Binding a strand edge and helix face of a Uma2 family endonuclease

How does a small protein hold on to a site that is part exposed strand and part greasy helix? A strand edge offers backbone groups that need hydrogen-bond partners, while the neighbouring helices offer mostly nonpolar side chains, with charged ones at the rim. The target here, a Uma2 family endonuclease from the Terrabacteria group, presents both to an 81-residue minibinder.

Target sequence: MAELRVRPLRRIEYEVLVEQGMFGEGEHVQLLDGELVEMSPQGAAHAAVVESLTELLVPALLGKARVRVQLPFAAGDASEPEPDVAVVSAATTRHRHPDSALLVIEVADISCLSTSGGRRASTRKRGSPSTGSSGRLVIPPAGSPIDDDLVRALRDADQR

Starting binder: MPAFLAELVAALRRADDVAADDDDDDPDLEVTVVMPPPDDPDEAYGPFDLPNGRAIFIEVTGTPEATIITLRLVRRDLRRR

The two are predicted to dock like this:
Amino acid sequence: MAELRVRPLRRIEYEVLVEQGMFGEGEHVQLLDGELVEMSPQGAAHAAVVESLTELLVPALLGKARVRVQLPFAAGDASEPEPDVAVVSAATTRHRHPDSALLVIEVADISCLSTSGGRRASTRKRGSPSTGSSGRLVIPPAGSPIDDDLVRALRDADQR
Amino acid sequence: MPAFLAELVAALRRADDVAADDDDDDPDLEVTVVMPPPDDPDEAYGPFDLPNGRAIFIEVTGTPEATIITLRLVRRDLRRR
């Protein structure tokens, strides 16, 4: 008997399931490379890093870009991750999940990864971070204090 | 790149400081940043030693469209057995 092939779920199909309320109230899922992945609760150390990043980025980018925290990102046809931080241009529509970002940051607990093939193995399908395989990421130059570098890079992106 | 990277390291230090006991099962953390390619590549960073035998290791890789910075808060490598 031939081996069964799993058909990846498309992001558009996943979004219909979300809109129809098909996932229970206790289910926290995201779509990664066509697979529904249940998200684990965050530990305190993970939360502390995300908090520190928002304290850094929100004031630096206010009025110039939008900082999204653990919100869906339309990372191609088969992925809708929820990155811990995604910075998008101020002009990005609010009527759809963003499909591009100026900066993406993901925080992971890797304590068990070497024994179970966990998070890294899941993302190795593309070699990309948890944001999936697509989405054009644009582009700061380096070299100045973080607030200045991010603001400058976001200004440069807006001037395109 | 030192300033943004320094802030990421500081965030990891604060997360490490949140642990109540140095010998507790503090999690190993990984921060992955995807951002535009820098104008000045080829900077070496870290590792940065922390109390309690932990350190922050930093890896910078890239594609034509993006730079990927990975910071790992883990126990110090025990001499590569």

The binder lays its first strand along the target's, pairing backbones from target Val104 to Ile110, and rests its first helix near target Ala45, Ser52 and Leu56. Every structure and every change in binding described here comes from a prediction model, and none from experiment. Each variant is compared with the parent, the best design up to that point. Substitutions are always in the binder.

1. What happens when E30H and M35F alter the first strand? Glu30 pairs its backbone with the target's Ala108 and rests on its Ile110, while Met35 only grazes target Leu102 and Leu103. The variant is a far poorer predicted binder and is dropped. The model cannot place it reliably, so there are no new contacts to read. A bulky ring at either position may disturb the strand pairing, but which one matters is unknown.

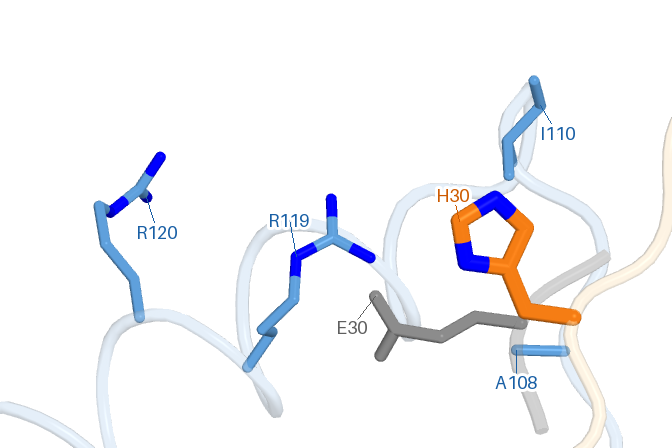
E30H near target Ala108, Ile110, Arg119 and Arg120, with the old side chain gray, the new one orange and target residues blue. Dashes in these pictures mark polar contacts in a single prediction; some don't hold up in repeat predictions, and the text doesn't count them.

2. How does the design respond to M1E and V34L? Met1 has no lasting contact, and Val34 makes backbone hydrogen bonds with the target's Val104. Predicted binding is weaker, so the parent stays. Glu1 finds no partner, while Leu34 keeps the pairing and adds contact with target Ile139. Leucine lacks the β-branching that suits valine to a strand, which may be the cost, though the new charge at position 1 cannot be excluded.

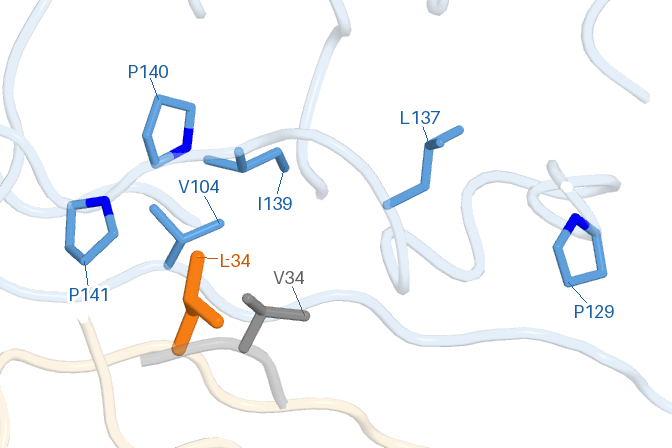
V34L beside target Val104, Leu137 and Ile139.

3. What do A15L and P37A do? Ala15, in the first helix, lies against the target's Ala45, and Pro37 is in a loop with no regular partner. Predicted binding hardly changes, and neither is kept. The binder shifts: Leu15 meets target Ala48 and Val49, its Leu12 also reaches Val49, and its Val34 meets target Ile139 and Pro140. Binder Arg14 loses its hydrogen bond to target Ser52, and Asp28 its packing on target Ser111. Ala37 stays free. The gains and losses seem to cancel.

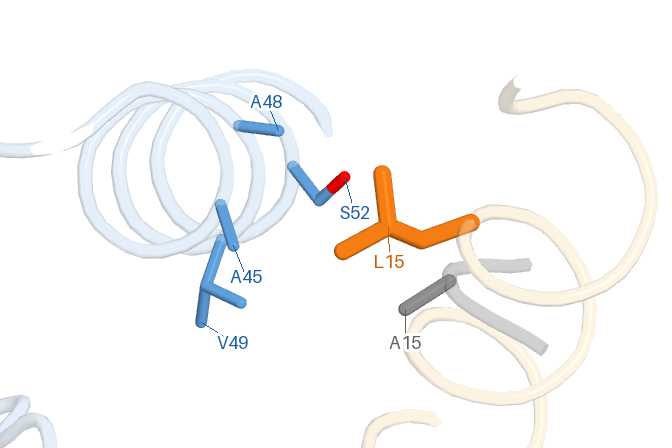
A15L among target Ala45, Ala48, Val49 and Ser52.

4. What comes of V34T with F48V? Val34 pairs with the target's Val104, and Phe48, in the second strand, has no stable target contact. The modelled interface improves, and this variant becomes the parent. Thr34 keeps the pairing and touches target Ile139, Val48 remains out of contact, and binder Ala11 now meets target Leu53. Leu34 also reached Ile139, so that contact alone is an unlikely explanation. Threonine's β-branched shape may suit the strand, or Val48 may adjust the binder's own fold.

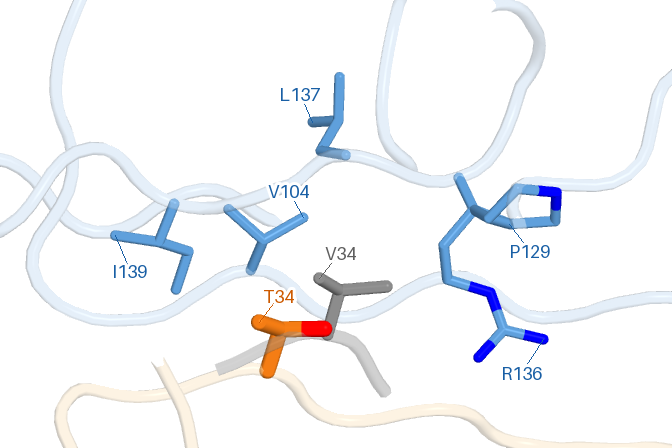
V34T beside target Val104, Arg136, Leu137 and Ile139.

5. How do E7D and E30L affect the interface? Glu7, in the first helix, rests on the target's Leu56, close to the like charge of its Asp158. Glu30 contacts target Ala108 and Ile110. The variant is about as likely to bind, by the model, and is set aside. Asp7 keeps Leu56 and hydrogen-bonds to the backbone of Asp158, but the like charges remain close. Binder Ala11 trades target Leu53 for Ser52, which Arg14 releases. Leu30 preserves both old contacts, suggesting that this position does not need a charge.

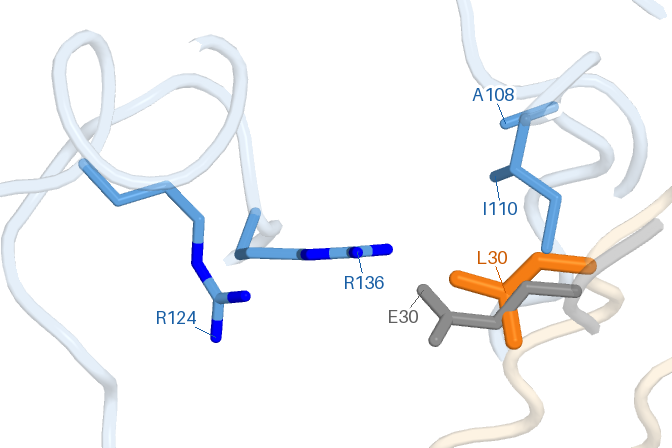
E30L near target Ala108, Ile110, Arg124 and Arg136.

6. What follows from D28G and I68V? Asp28, just before the first strand, pairs with and leans on the target's Ile110, and its backbone hydrogen-bonds to target Ser111. Ile68, in the fourth strand, brushes target Arg136. Predicted binding holds level, and the parent stands. Gly28 retains only the pairing with Ile110, and Val68 loses touch. New contacts, including binder Phe4 on target Leu56 and Leu29 on target His46, may compensate. The backbone appears to do much of the work at position 28.

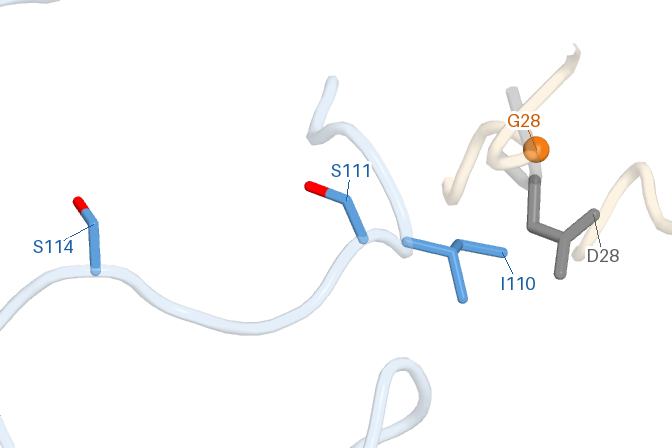
D28G beside target Ile110, Ser111 and Ser114.

7. What is the effect of D28I and T32Y? Asp28 holds the target's Ile110 and Ser111, and Thr32 pairs with its Glu106 in mid-strand. The modelled interface deteriorates, and both are discarded. Ile28 pairs with Ile110 and Ser111, and Tyr32 adds packing on Glu106, while binder Pro27 leaves target Ala45 and Leu29 meets target His46. These contacts do not explain the decline. A branched, greasy residue may fit the loop badly, or the tyrosine may crowd the strand.

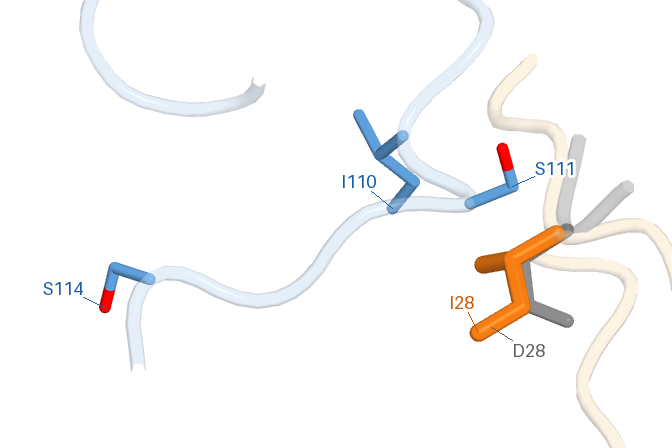
D28I beside target Ile110, Ser111 and Ser114.

8. How does the binder fare with D28E and A66R? Asp28 again starts against the target's Ile110 and Ser111, while Ala66, in the fourth strand, has no regular partner. This is a better predicted binder and the new parent. Glu28 pairs with and packs against both residues, and also hydrogen-bonds to target Ser114. Arg66 skims target Val138, Ile139 and Pro140. Both side chains are longer and polar, so added reach at the edges of the site is a plausible reason, though their shares cannot be separated.

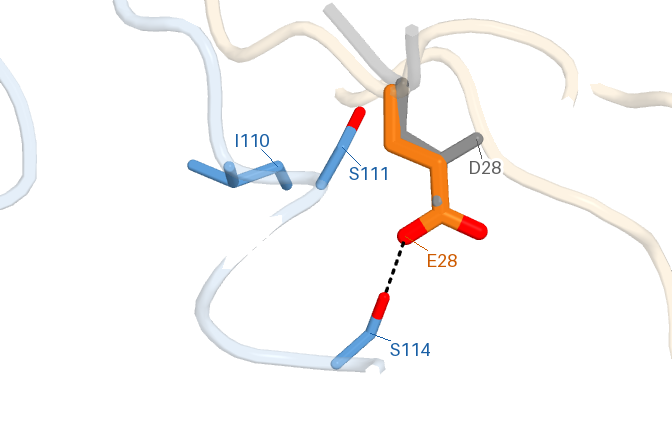
D28E beside target Ile110, Ser111 and Ser114.

9. What about the loop substitutions P27A and P38T? Pro27 sits on the target's Ala45, and Pro38 makes no lasting contact. Predicted binding is essentially unchanged, so the variant is not adopted. Ala27 only brushes target Ala45 and Ser111, and Thr38 stays clear. The proline's packing on Ala45 probably contributes little.

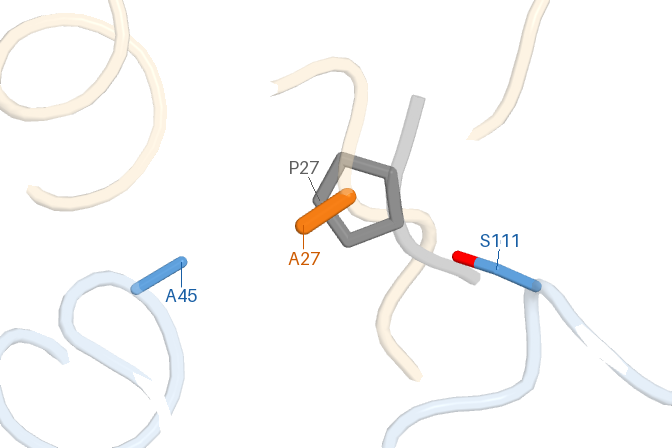
P27A near target Ala45 and Ser111.

10. What happens when A11I accompanies P38T? Ala11, in the first helix, touches the target's Leu53, and Pro38 is away from the interface. Predicted binding is stronger, and both pass into the parent. Ile11 spreads across target Val49, Ser52 and Leu53, although binder Val31 loses contact with target Val107. Thr38 touches nothing and brought no gain alongside P27A. Isoleucine is therefore the likelier cause, filling a mostly nonpolar patch that alanine is too small to cover.

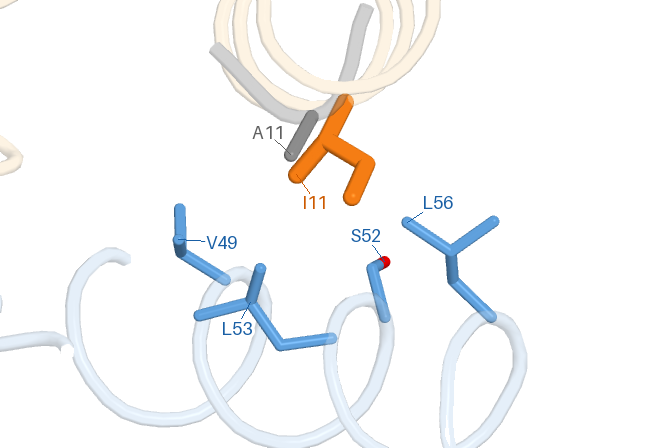
A11I among target Val49, Ser52, Leu53 and Leu56.

11. What do D23G and P36A change? Asp23 is a loop residue without a regular partner, and Pro36, just past the first strand, rests against the target's Asp147. The modelled interface is neither better nor worse, and the parent is retained. Gly23 stays out of contact, and Ala36 merely grazes target Leu102 and Ala142. Packing on Asp147 seems dispensable.

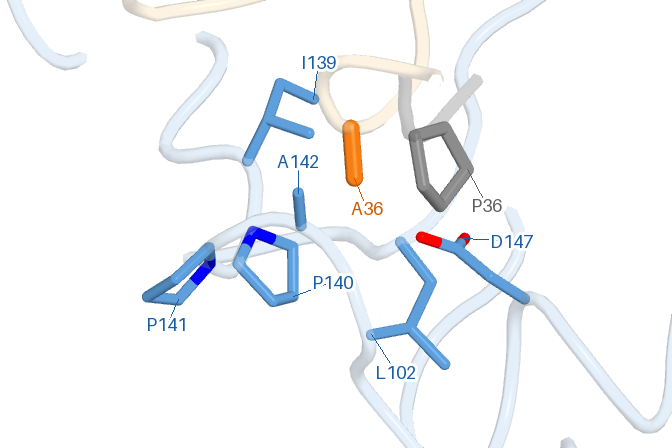
P36A near target Leu102, Ala142 and Asp147.

12. How does A3R combine with P36A? Ala3, early in the first helix, touches the target's Asp158, and Pro36 touches its Asp147. The variant is a comparable predicted binder and is not carried forward. Arg3 forms a salt bridge with Asp158 and lies against target Arg155, while Ala36 brushes target Leu102 and the loop around Pro141. An exposed salt bridge competes with water, and the nearby positive charge may offset it too.

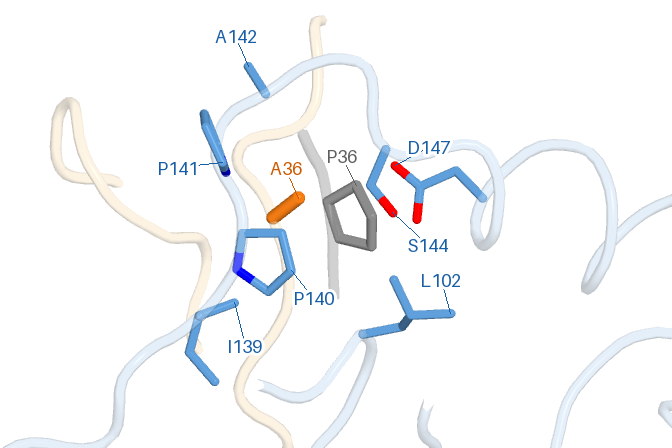
P36A near target Leu102, Pro141, Ser144 and Asp147.

13. What results from I11Q and R66F? Ile11 covers the target's Val49, Ser52 and Leu53, and in this parent Arg66 hydrogen-bonds to the backbone of target Ile139. The variant is less likely to bind, by the model, and is dropped. Gln11 keeps Ser52 but trades the other two for target Leu56. Phe66 packs on target Ile139 and Pro140 but cannot supply the hydrogen bond. Gains elsewhere, including a salt bridge from binder Arg14 to target Glu55, do not make up the difference. Losing the nonpolar fit, the hydrogen bond or both could be responsible.

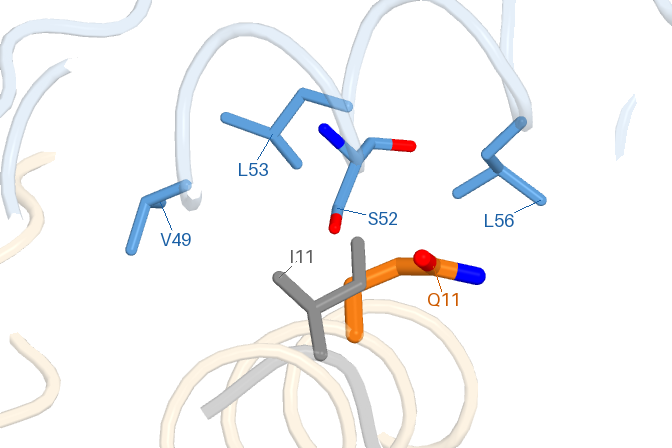
I11Q among target Val49, Ser52, Leu53 and Leu56.

14. What does P36A do alongside R76A? Pro36 leans on the target's Asp147, and Arg76 lies in a loop with no stable target contact. Predicted binding stays much the same, as does the choice of parent. Ala36 just reaches target Leu102, and Ala76 touches nothing. The charge at position 76 appears unimportant to the interface.

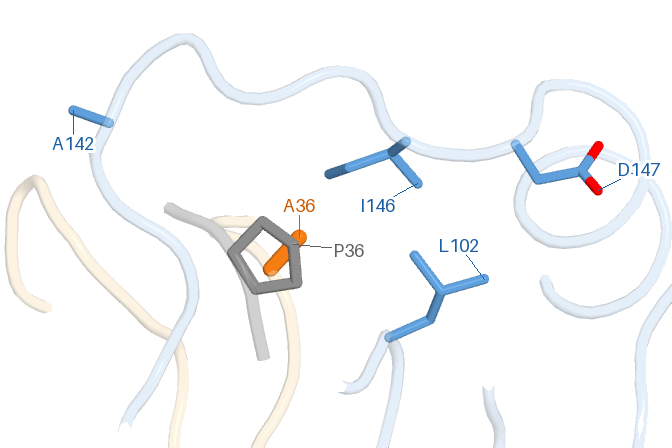
P36A near target Leu102, Ala142, Ile146 and Asp147.

15. And what of M1R with P36A? Met1 now grazes the target's Arg155, and Pro36 sits on its Asp147. The model finds binding about equally likely, and neither is kept. Arg1 has no lasting partner, and Ala36 lightly touches target Leu102 and Pro141 to Gly143. Alanine's faint contacts differ from one variant to the next, suggesting a loosely held position.

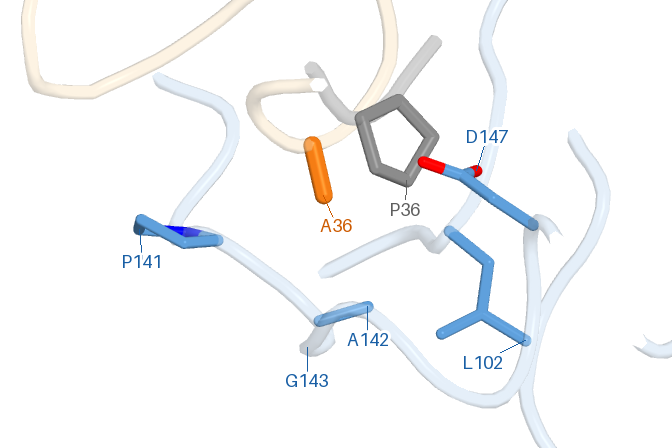
P36A near target Leu102, Pro141, Ala142, Gly143 and Asp147.

16. What is the effect of D21A and D25P? Asp21 lies late in the first helix and Asp25 in the following loop, both without regular target contacts. The modelled interface shows no real change, and the parent remains. Ala21 and Pro25 are equally detached, so these two charges probably matter little to the site.

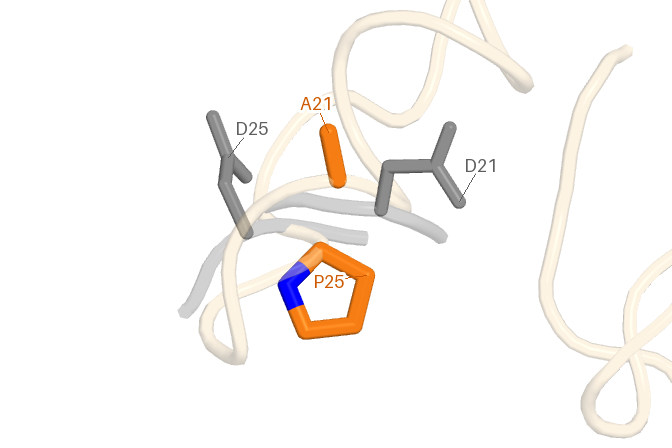
D21A and D25P, with no target residue close enough to be drawn.

The best design is variant 10, which carries A11I, D28E, V34T, P38T, F48V and A66R. It is a far better predicted binder than the start, and the model is confident of its interface.

Final binder: MPAFLAELVAILRRADDVAADDDDDDPELEVTVTMPPTDDPDEAYGPVDLPNGRAIFIEVTGTPERTIITLRLVRRDLRRR

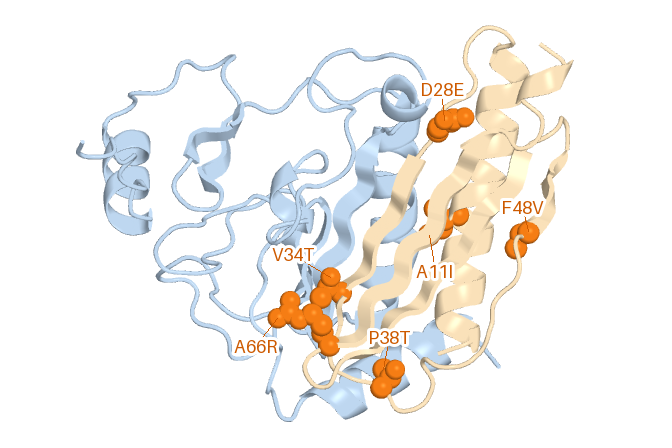
The final complex, with the target pale blue, the binder pale orange and side chains that differ from the start as orange spheres.

What, then, does this target want? The predictions favor an unbroken strand pairing, with binder positions 28, 30, 32 and 34 bonded to the backbones of target Ile110, Ala108, Glu106 and Val104. Binder Leu29 packs on target Ala45 and Asp109, and Val33 on target Leu103 and Ile105. Position 30 accepts leucine as well as glutamate, which forms a salt bridge with target Arg136 in the final model. β-branched threonine appears to suit positions 32 and 34.

Against the helices, the predictions favor nonpolar bulk: isoleucine at 11 over target Val49, Ser52 and Leu53, with binder Phe4 on target Leu56, Leu103 and Leu154. At the edges they favor long polar side chains, with glutamate at 28 beside target Ser111 and arginine at 66 reaching the backbone of target Ile139.

They argue for caution with rings at 30, 32, 35 and 66, isoleucine at 28, leucine at 34, glutamine at 11 and glutamate at 1, although each appeared only with a second substitution. A salt bridge to target Asp158 brings no evident predicted gain, and the prolines at 27 and 36 seem replaceable.